YlqD is a protein from Brevibacillus, and here it is the target of a 91-residue minibinder. The site is a largely helical surface with a short strand along one edge. All structures and binding effects below are model predictions, so experiments could show something different.

Target sequence: MLTIYRSVQVKIIMTEAARAVLVDQYQRQIQQQKDEWQRWQFQAKKILADAKKKSAERYSLAQEKIAREERQRQEKLENLQYQLLQAEKLPIGSELDYQTVQSPVNIQVGDVWDEIMAGTEILIKDGRVHEIRQRT

Starting binder: MKFSLEILRMMLSVLQRLADENPEEAEALFRVLSKAARLYSREADEKGEKESIATAISINQKVSQIAEDYNFDYASISDEEVEARMSRLQQ

Backbone model:
């Protein structure tokens, strides 16, 4: 008899309580990104003013760098907003991939390999193991 | 669907391996994957494929965490460039 390890997928079942937690997490991340954006805009104005005092070339280079940073920050914010929208729309009962864990299994000469390696899934609902599903 | 979910999962796996080994290449892959996952989610939503939406959310969460962990920059990438990169991965 030999012990090997196989992967088991853990999924979370969407409930209204789980949705509320997920939505709140995205809303906090969005607000944090908005706050960081406001602080950065303040710094960008100072950078532009200083560059303008030095030369037209430095002003132009600063404008390009600031525009690039602005696009990057906007894309990140849009990604978070889209994820929030999807979390709000996801139906109750939907299964979200959460993590993979390793489970020991004992094997012996004569065992059917495909049966041993058949996928196992654990469904978590509101913090409790709701179902242990065997895929055949 | 324009993009297969299996290809998106493969890209995430590659991104996870590359992030430590070759951050510049990983960042390029991140930019393609992040937009491809959003386009996939949009199409899944339009078609009402709820299981596909849930998986896309999970992929997006992991991609976002990697970007935060490695300080990858989001950059605009055209739909055409995303489609070209995804087409090459299908070969």
């Amino acid at each position: 008899m030999l012990t090997i390890y196989r992967s088991v997928q853990v999924k979370i079942i969407m409930t209204e309580a789980a949705r509320a937690v997920l939505v709140d997490q995205y809303q906090r991340q969005i607000q944090q990104q908005k706050d960081e954006w406001q602080r950065w805009q303040f710094q960008a104005k100072k950078i532009l003013a200083d560059a303008k005092k030095k030369s037209a070339e430095r002003y132009s280079l600063a404008q390009e760098k600031i525009a690039r940073e602005e696009r990057q920050r906007q894309e990140k914010l849009e990604n978070l907003q889209y994820q929030l929208l999807q979390a709000e729309k996801l139906p109750i009962g939907s299964e979200l991939d959460y993590q993979t864990v390793q489970s020991p299994v004992n094997i012996q000469v004569g065992d059917v390999w495909d049966e041993i390696m058949a996928g196992t899934e654990i469904l978590i609902k509101d913090g409790r193991v709701h179902e242990i599903r065997q895929r055949t | 669907m324009k993009f297969s979910l299996e290809i998106l999962r493969m890209m995430l796996s590659v991104l996870q391996r590359l992030a430590d080994e070759n951050p510049e290449e990983a960042e390029a892959l991140f930019r393609v994957l992040s937009k491809a996952a959003r386009l996939y989610s949009r199409e899944a939503d339009e078609k009402g494929e709820k299981e596909s939406i849930a998986t896309a959310i999970s992929i997006n969460q992991k991609v976002s965490q990697i970007a935060e962990d490695y300080n990858f920059d989001y950059a605009s990438i055209s739909d055409e460039e995303v489609e070209a990169r995804m087409s090459r991965l299908q070969q």

The site runs along a target helix from R71 to K89, through L90 and into the strand at S94 to Y98, with L22 and Y26 alongside. The starting binder is our first lead, and every replacement is made on the binder.

Round 1 tries Y74F, at a loop tyrosine resting against target E75, K76 and N79. Binding is predicted to be worse than the current lead's. No reliable pose emerges, but since only the hydroxyl is removed, that group probably helps against this polar patch.

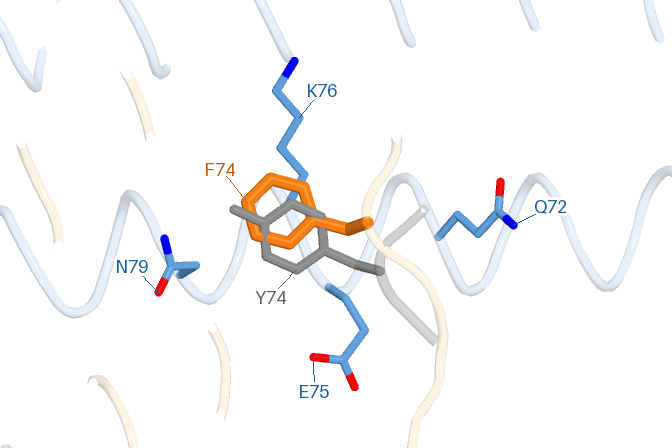
Y74F near target Q72, E75, K76 and N79, with the old side chain gray, the new one orange and target residues blue. Here and below, any dashes link polar atoms that lie close in one sampled model; some don't hold up in repeat predictions, and the text doesn't count them.

Round 2 pairs Y74L with D45A, in helix 2, where the aspartate forms a salt bridge with target K89. The modelled complex is likely looser, and its geometry is uncertain. Losing the charge, the aromatic ring or both could be responsible.

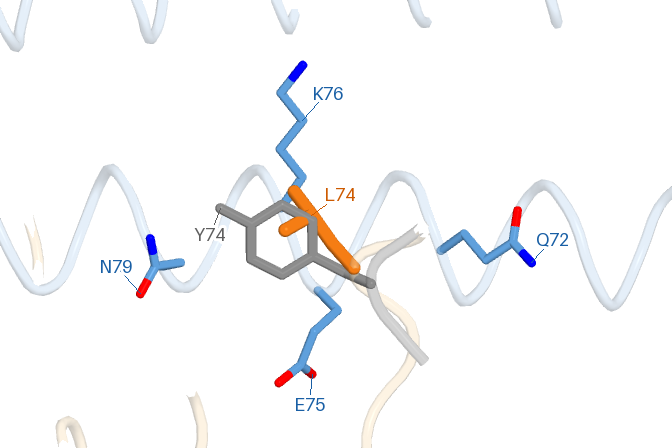
Y74L laid onto the earlier pose, near target Q72, E75, K76 and N79.

Round 3 makes N60Q and S64L in helix 3, where N60 touches target Q83 and S64 hydrogen-bonds to it. The predicted effect is to reduce binding. There is no dependable structure to inspect, though leucine cannot supply serine's side-chain hydrogen bond.

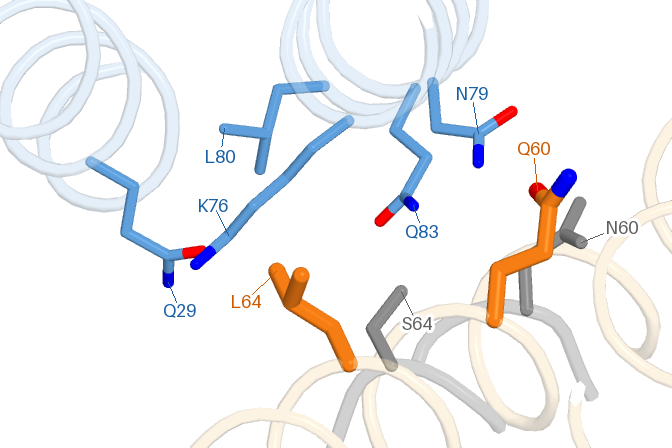
S64L and N60Q near target Q29, K76, N79, L80 and Q83.

Round 4 tests D73P, at a loop residue lying against target Q72. The bottom line is much poorer predicted binding. The binder cannot be placed with confidence; proline may force an unsuitable backbone shape just before its Y74.

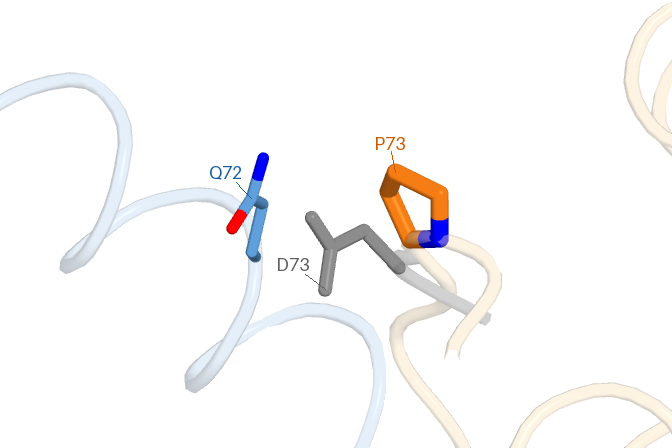
D73P laid onto the earlier pose, beside target Q72.

Round 5 combines Y74L with R38P. The helix 2 arginine pairs with target E75 and touches N79 and Y82. Computed affinity declines steeply, again without a trustworthy pose. Proline removes the charge and tends to break helices, though its share of the damage is not isolated.

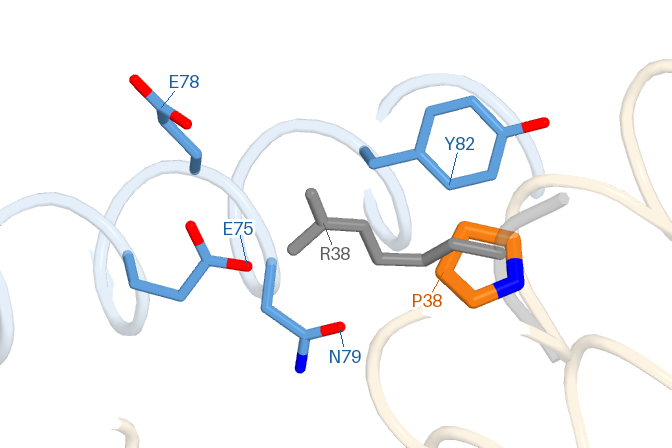
R38P laid onto the earlier pose, near target E75, E78, N79 and Y82.

Round 6 tries I57F, where the helix 3 isoleucine touches target Q86 and L90. Predicted binding is far better, and this becomes the current lead. The ring keeps both contacts and also reaches target L22, Y26, Q83, A87 and L96, while binder N60 gains a hydrogen bond to target N79. Phenylalanine seems to fill a largely hydrophobic pocket that isoleucine only begins to enter.

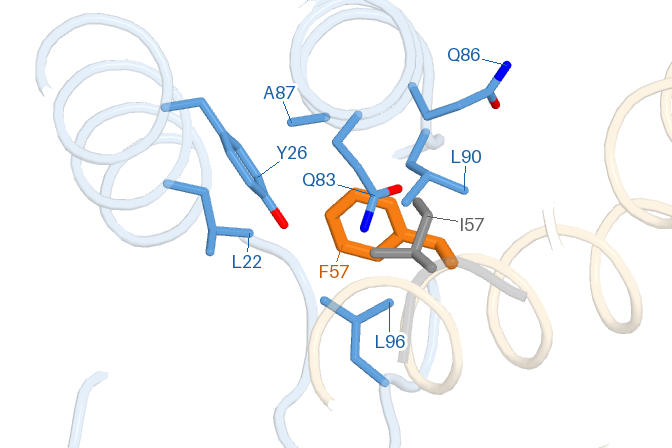
I57F among target L22, Y26, Q83, Q86, A87, L90 and L96.

Round 7 makes S58H next door, where serine sits against target D97 and hydrogen-bonds to its backbone. The complex is expected to be much looser. Histidine still touches D97, but the backbone bond disappears, as does binder R9's salt bridge to D97. The ring is probably too bulky for this spot.

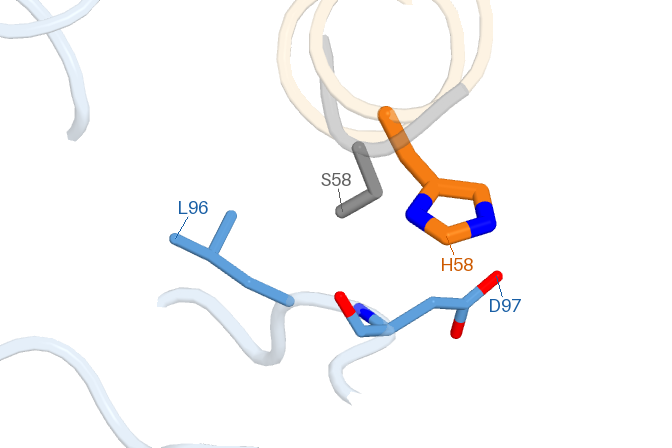
S58H beside target L96 and D97.

Round 8 tests R9G, at the helix 1 arginine that pairs with target D97. The replacement sharply reduces predicted binding. Glycine makes no lasting contact, and binder N60 loses its bond to target N79. The salt bridge looks important, although glycine may also weaken the helix.

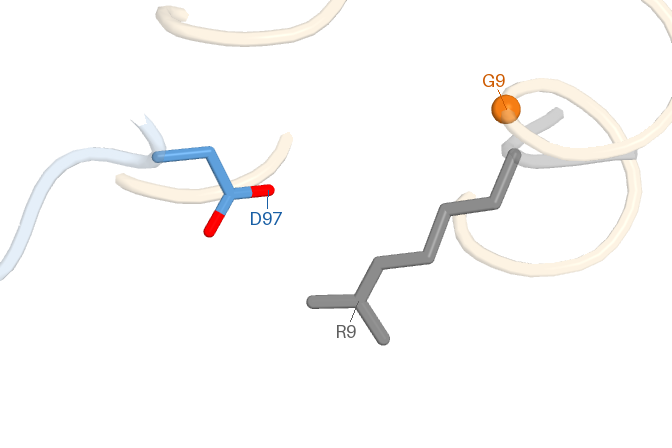
R9G beside target D97.

Round 9 brings K35R and S76P. The helix 2 lysine only grazes target E75, and the loop serine rests on target R71. The prediction is improved binding, and both replacements join the current lead. R35 forms a salt bridge with E75, while P76 keeps the R71 contact. Better charge pairing, a stiffer loop or both may explain the gain.

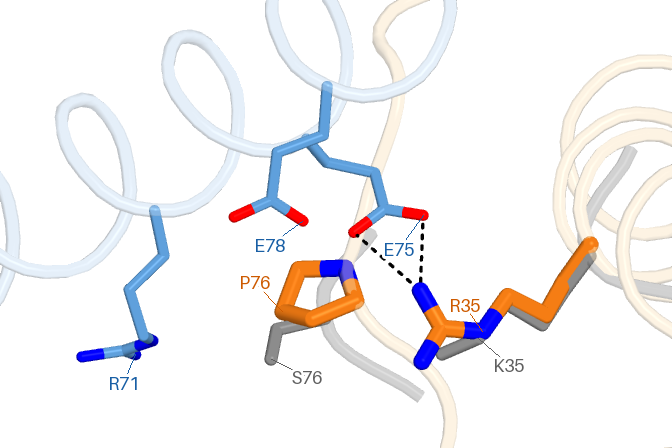
S76P and K35R near target R71, E75 and E78.

Round 10 combines S58G and Y74H, whose original side chains hydrogen-bond to the target's D97 backbone and to its N79, respectively. Modelled affinity declines. Glycine hardly reaches D97, and histidine keeps target E75 and K76 but loses N79. Each replacement gives up a hydrogen bond, so either could contribute.

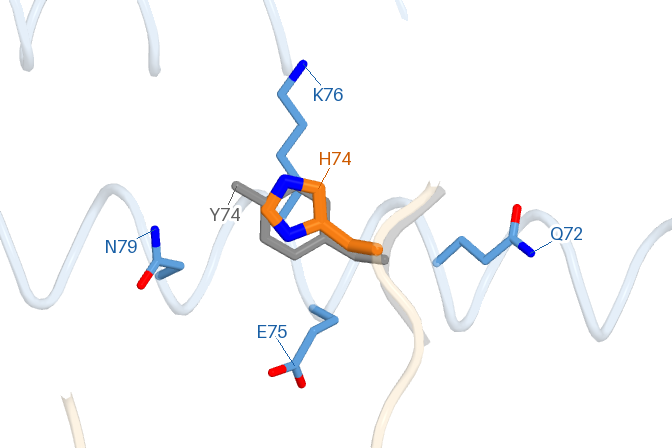
Y74H near target Q72, E75, K76 and N79.

Round 11 makes D45E and I53Q. The aspartate pairs with target K89, and the helix 3 isoleucine just brushes target Q86 and L90. The model judges binding better, so both are carried forward. E45 keeps the salt bridge, while Q53 hydrogen-bonds to Q86 and lies against L90. Binder R35 also picks up target E78. These polar gains plausibly outweigh some lost packing at binder F57 and N60, but neither replacement can be credited alone.

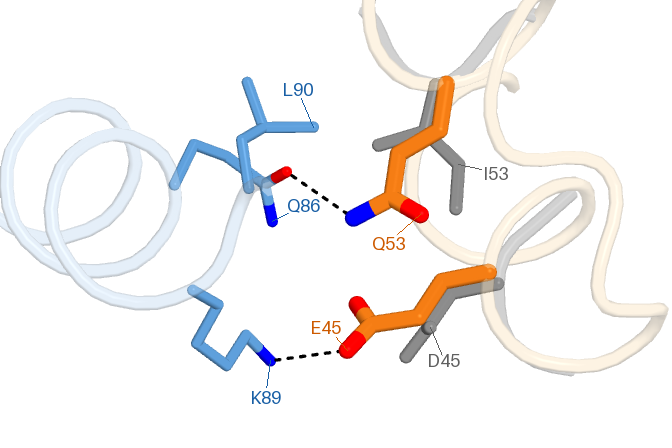
I53Q and D45E near target Q86, K89 and L90.

Round 12 tries A56T, at an alanine that skims target Y82, with Y74A, at the tyrosine spanning target E75, K76 and N79. The predicted complex is far looser. T56 has no stable contact, A74 loses N79, and binder Q53 loses its bond to target Q86. Every variant lacking Y74 has fared worse, suggesting that its reach and hydroxyl both matter.

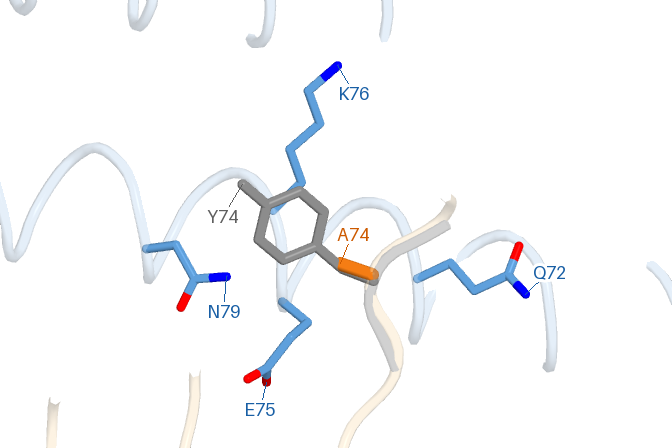
Y74A near target Q72, E75, K76 and N79.

Round 13 makes A54I and K62L in helix 3. The alanine lightly touches target L90 and S94 to L96, and the lysine lies along target D97 and Y98. Together they greatly reduce computed binding. I54 meets S94, L62 loses steady contact, and binder F57 slips off target Y26. Extra bulk at 54 may prop the helix away, or the lost lysine contacts may be the main cost.

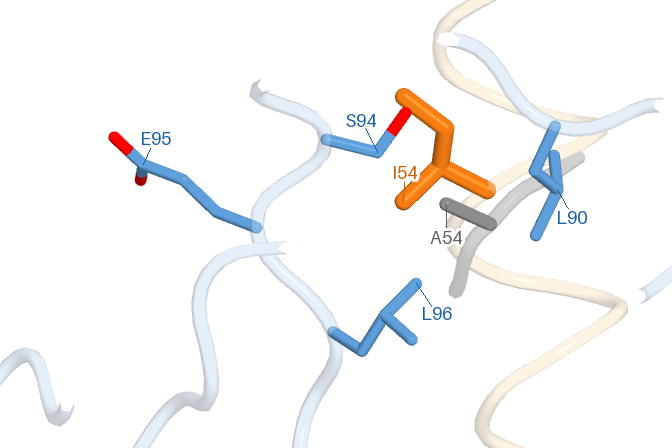
A54I near target L90, S94, E95 and L96.

Round 14 tests N60S and D73S. The asparagine now hydrogen-bonds to target N79 and Q83 and touches Y82, while the aspartate rests on target Q72. Predicted binding is essentially unaffected, and the current lead stays. S60 still bonds to Q83, which may be enough, and S73 scarcely meets Q72.

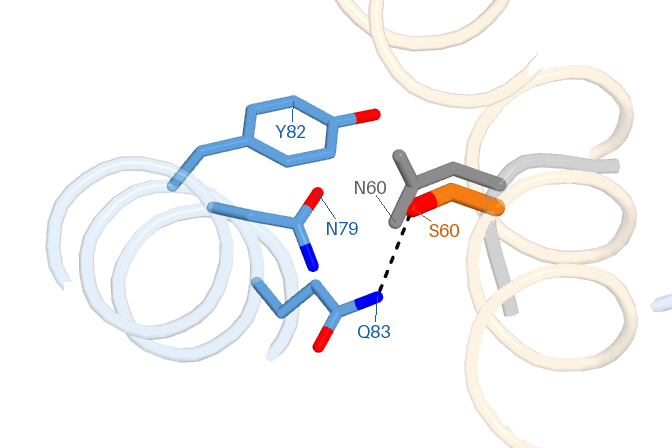
N60S near target N79, Y82 and Q83.

Round 15 pairs R38L with Q61L. The arginine engages target E75, N79 and Y82, and the helix 3 glutamine hydrogen-bonds to target Y26. Expected affinity falls. L38 keeps only Y82, while L61 settles against target L22 and Y26. The added hydrophobic contact apparently fails to repay the lost polar bonds.

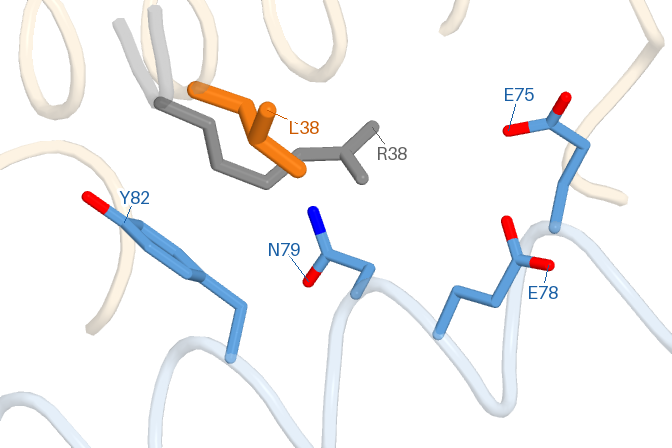
R38L near target E75, E78, N79 and Y82.

Round 16 makes Q61M, at that same partner of target Y26, and E68Q, at a helix 3 glutamate paired with target K76. Modelled binding is about equivalent, so neither is kept. M61 touches target L22, Q68 has no steady partner, and binder S41 gains a hydrogen bond to target Q86. The K76 bridge may be dispensable, or gains elsewhere may mask its loss.

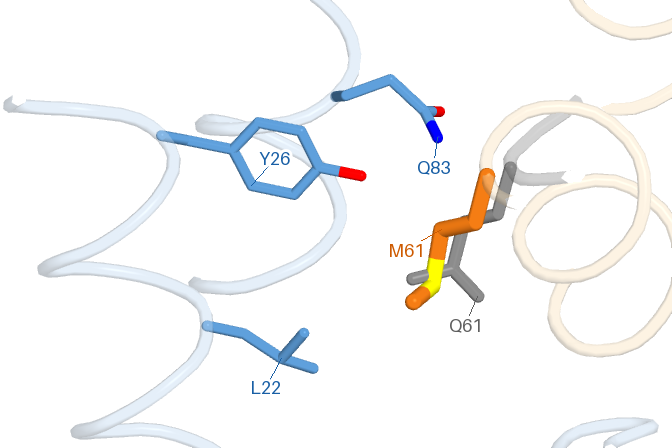
Q61M near target L22, Y26 and Q83.

Round 17 tries the reversal F57I, at the ring that now contacts target Y26, Y82, Q83, Q86, L90 and L96. The complex is predicted to be much looser. Isoleucine retains only Q86 and L90, and neighboring contacts fall away too. As in round 6, filling this pocket appears central.

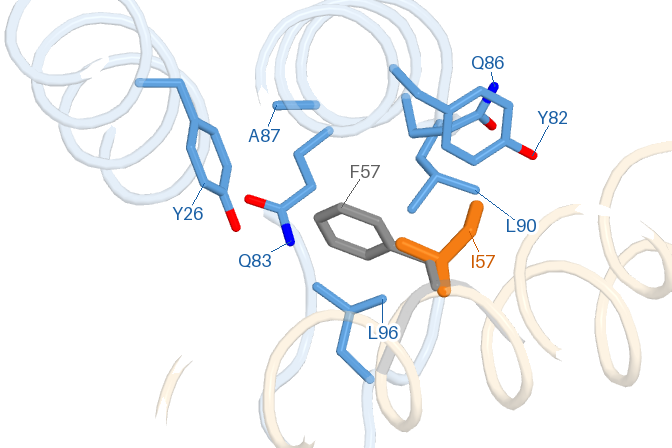
F57I among target Y26, Y82, Q83, Q86, A87, L90 and L96.

Round 18 tests D73K, reversing the charge beside target Q72. Computed binding is about unchanged, and the current lead stands. Lysine only grazes Q72. With serine also tolerated here, proline's earlier cost probably comes from its backbone constraint. The bridge from binder R35 to target E78 vanishes, as in rounds 14 and 16, so it seems to add little.

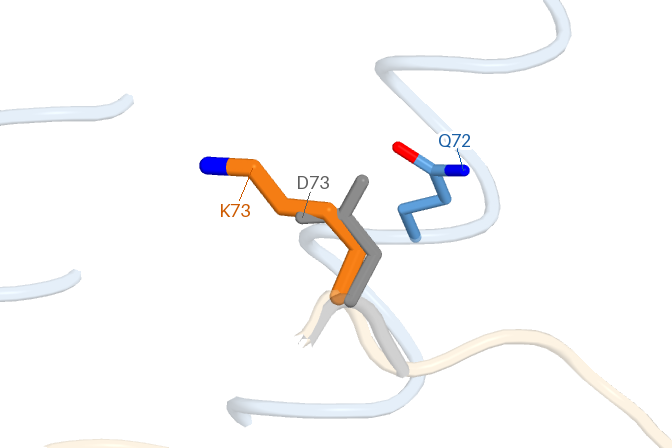
D73K beside target Q72.

The best design is the lead from round 11, carrying K35R, D45E, I53Q, I57F and S76P. It is predicted to bind far better than the start, with a confidently modelled interface.

Final binder: MKFSLEILRMMLSVLQRLADENPEEAEALFRVLSRAARLYSREAEEKGEKESQATAFSINQKVSQIAEDYNFDYAPISDEEVEARMSRLQQ

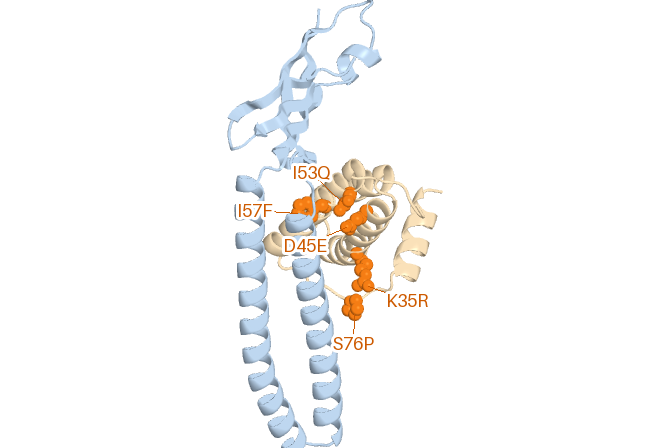
The final complex, with the target pale blue, the binder pale orange and side chains changed from the start as orange spheres.

Above all, the predictions favor phenylalanine at binder position 57, filling the pocket around target Y26, L90 and L96. Beside it, they favor arginine at 9 and a small hydrogen-bonding serine at 58 to hold target D97. Along the target's polar helix, they favor tyrosine at binder position 74 and, on evidence from paired replacements, arginine at 38, both reaching target E75 and N79. Binder R35 with P76, and E45 with Q53, help as pairs.

Binder positions 60, 61, 68 and 73 accept some changes without predicted benefit. The models argue against proline at 73 or in helix 2 at 38, extra bulk facing the target strand at 58 and possibly 54, and combinations that trade polar contacts at 38, 62 or 64 for leucine.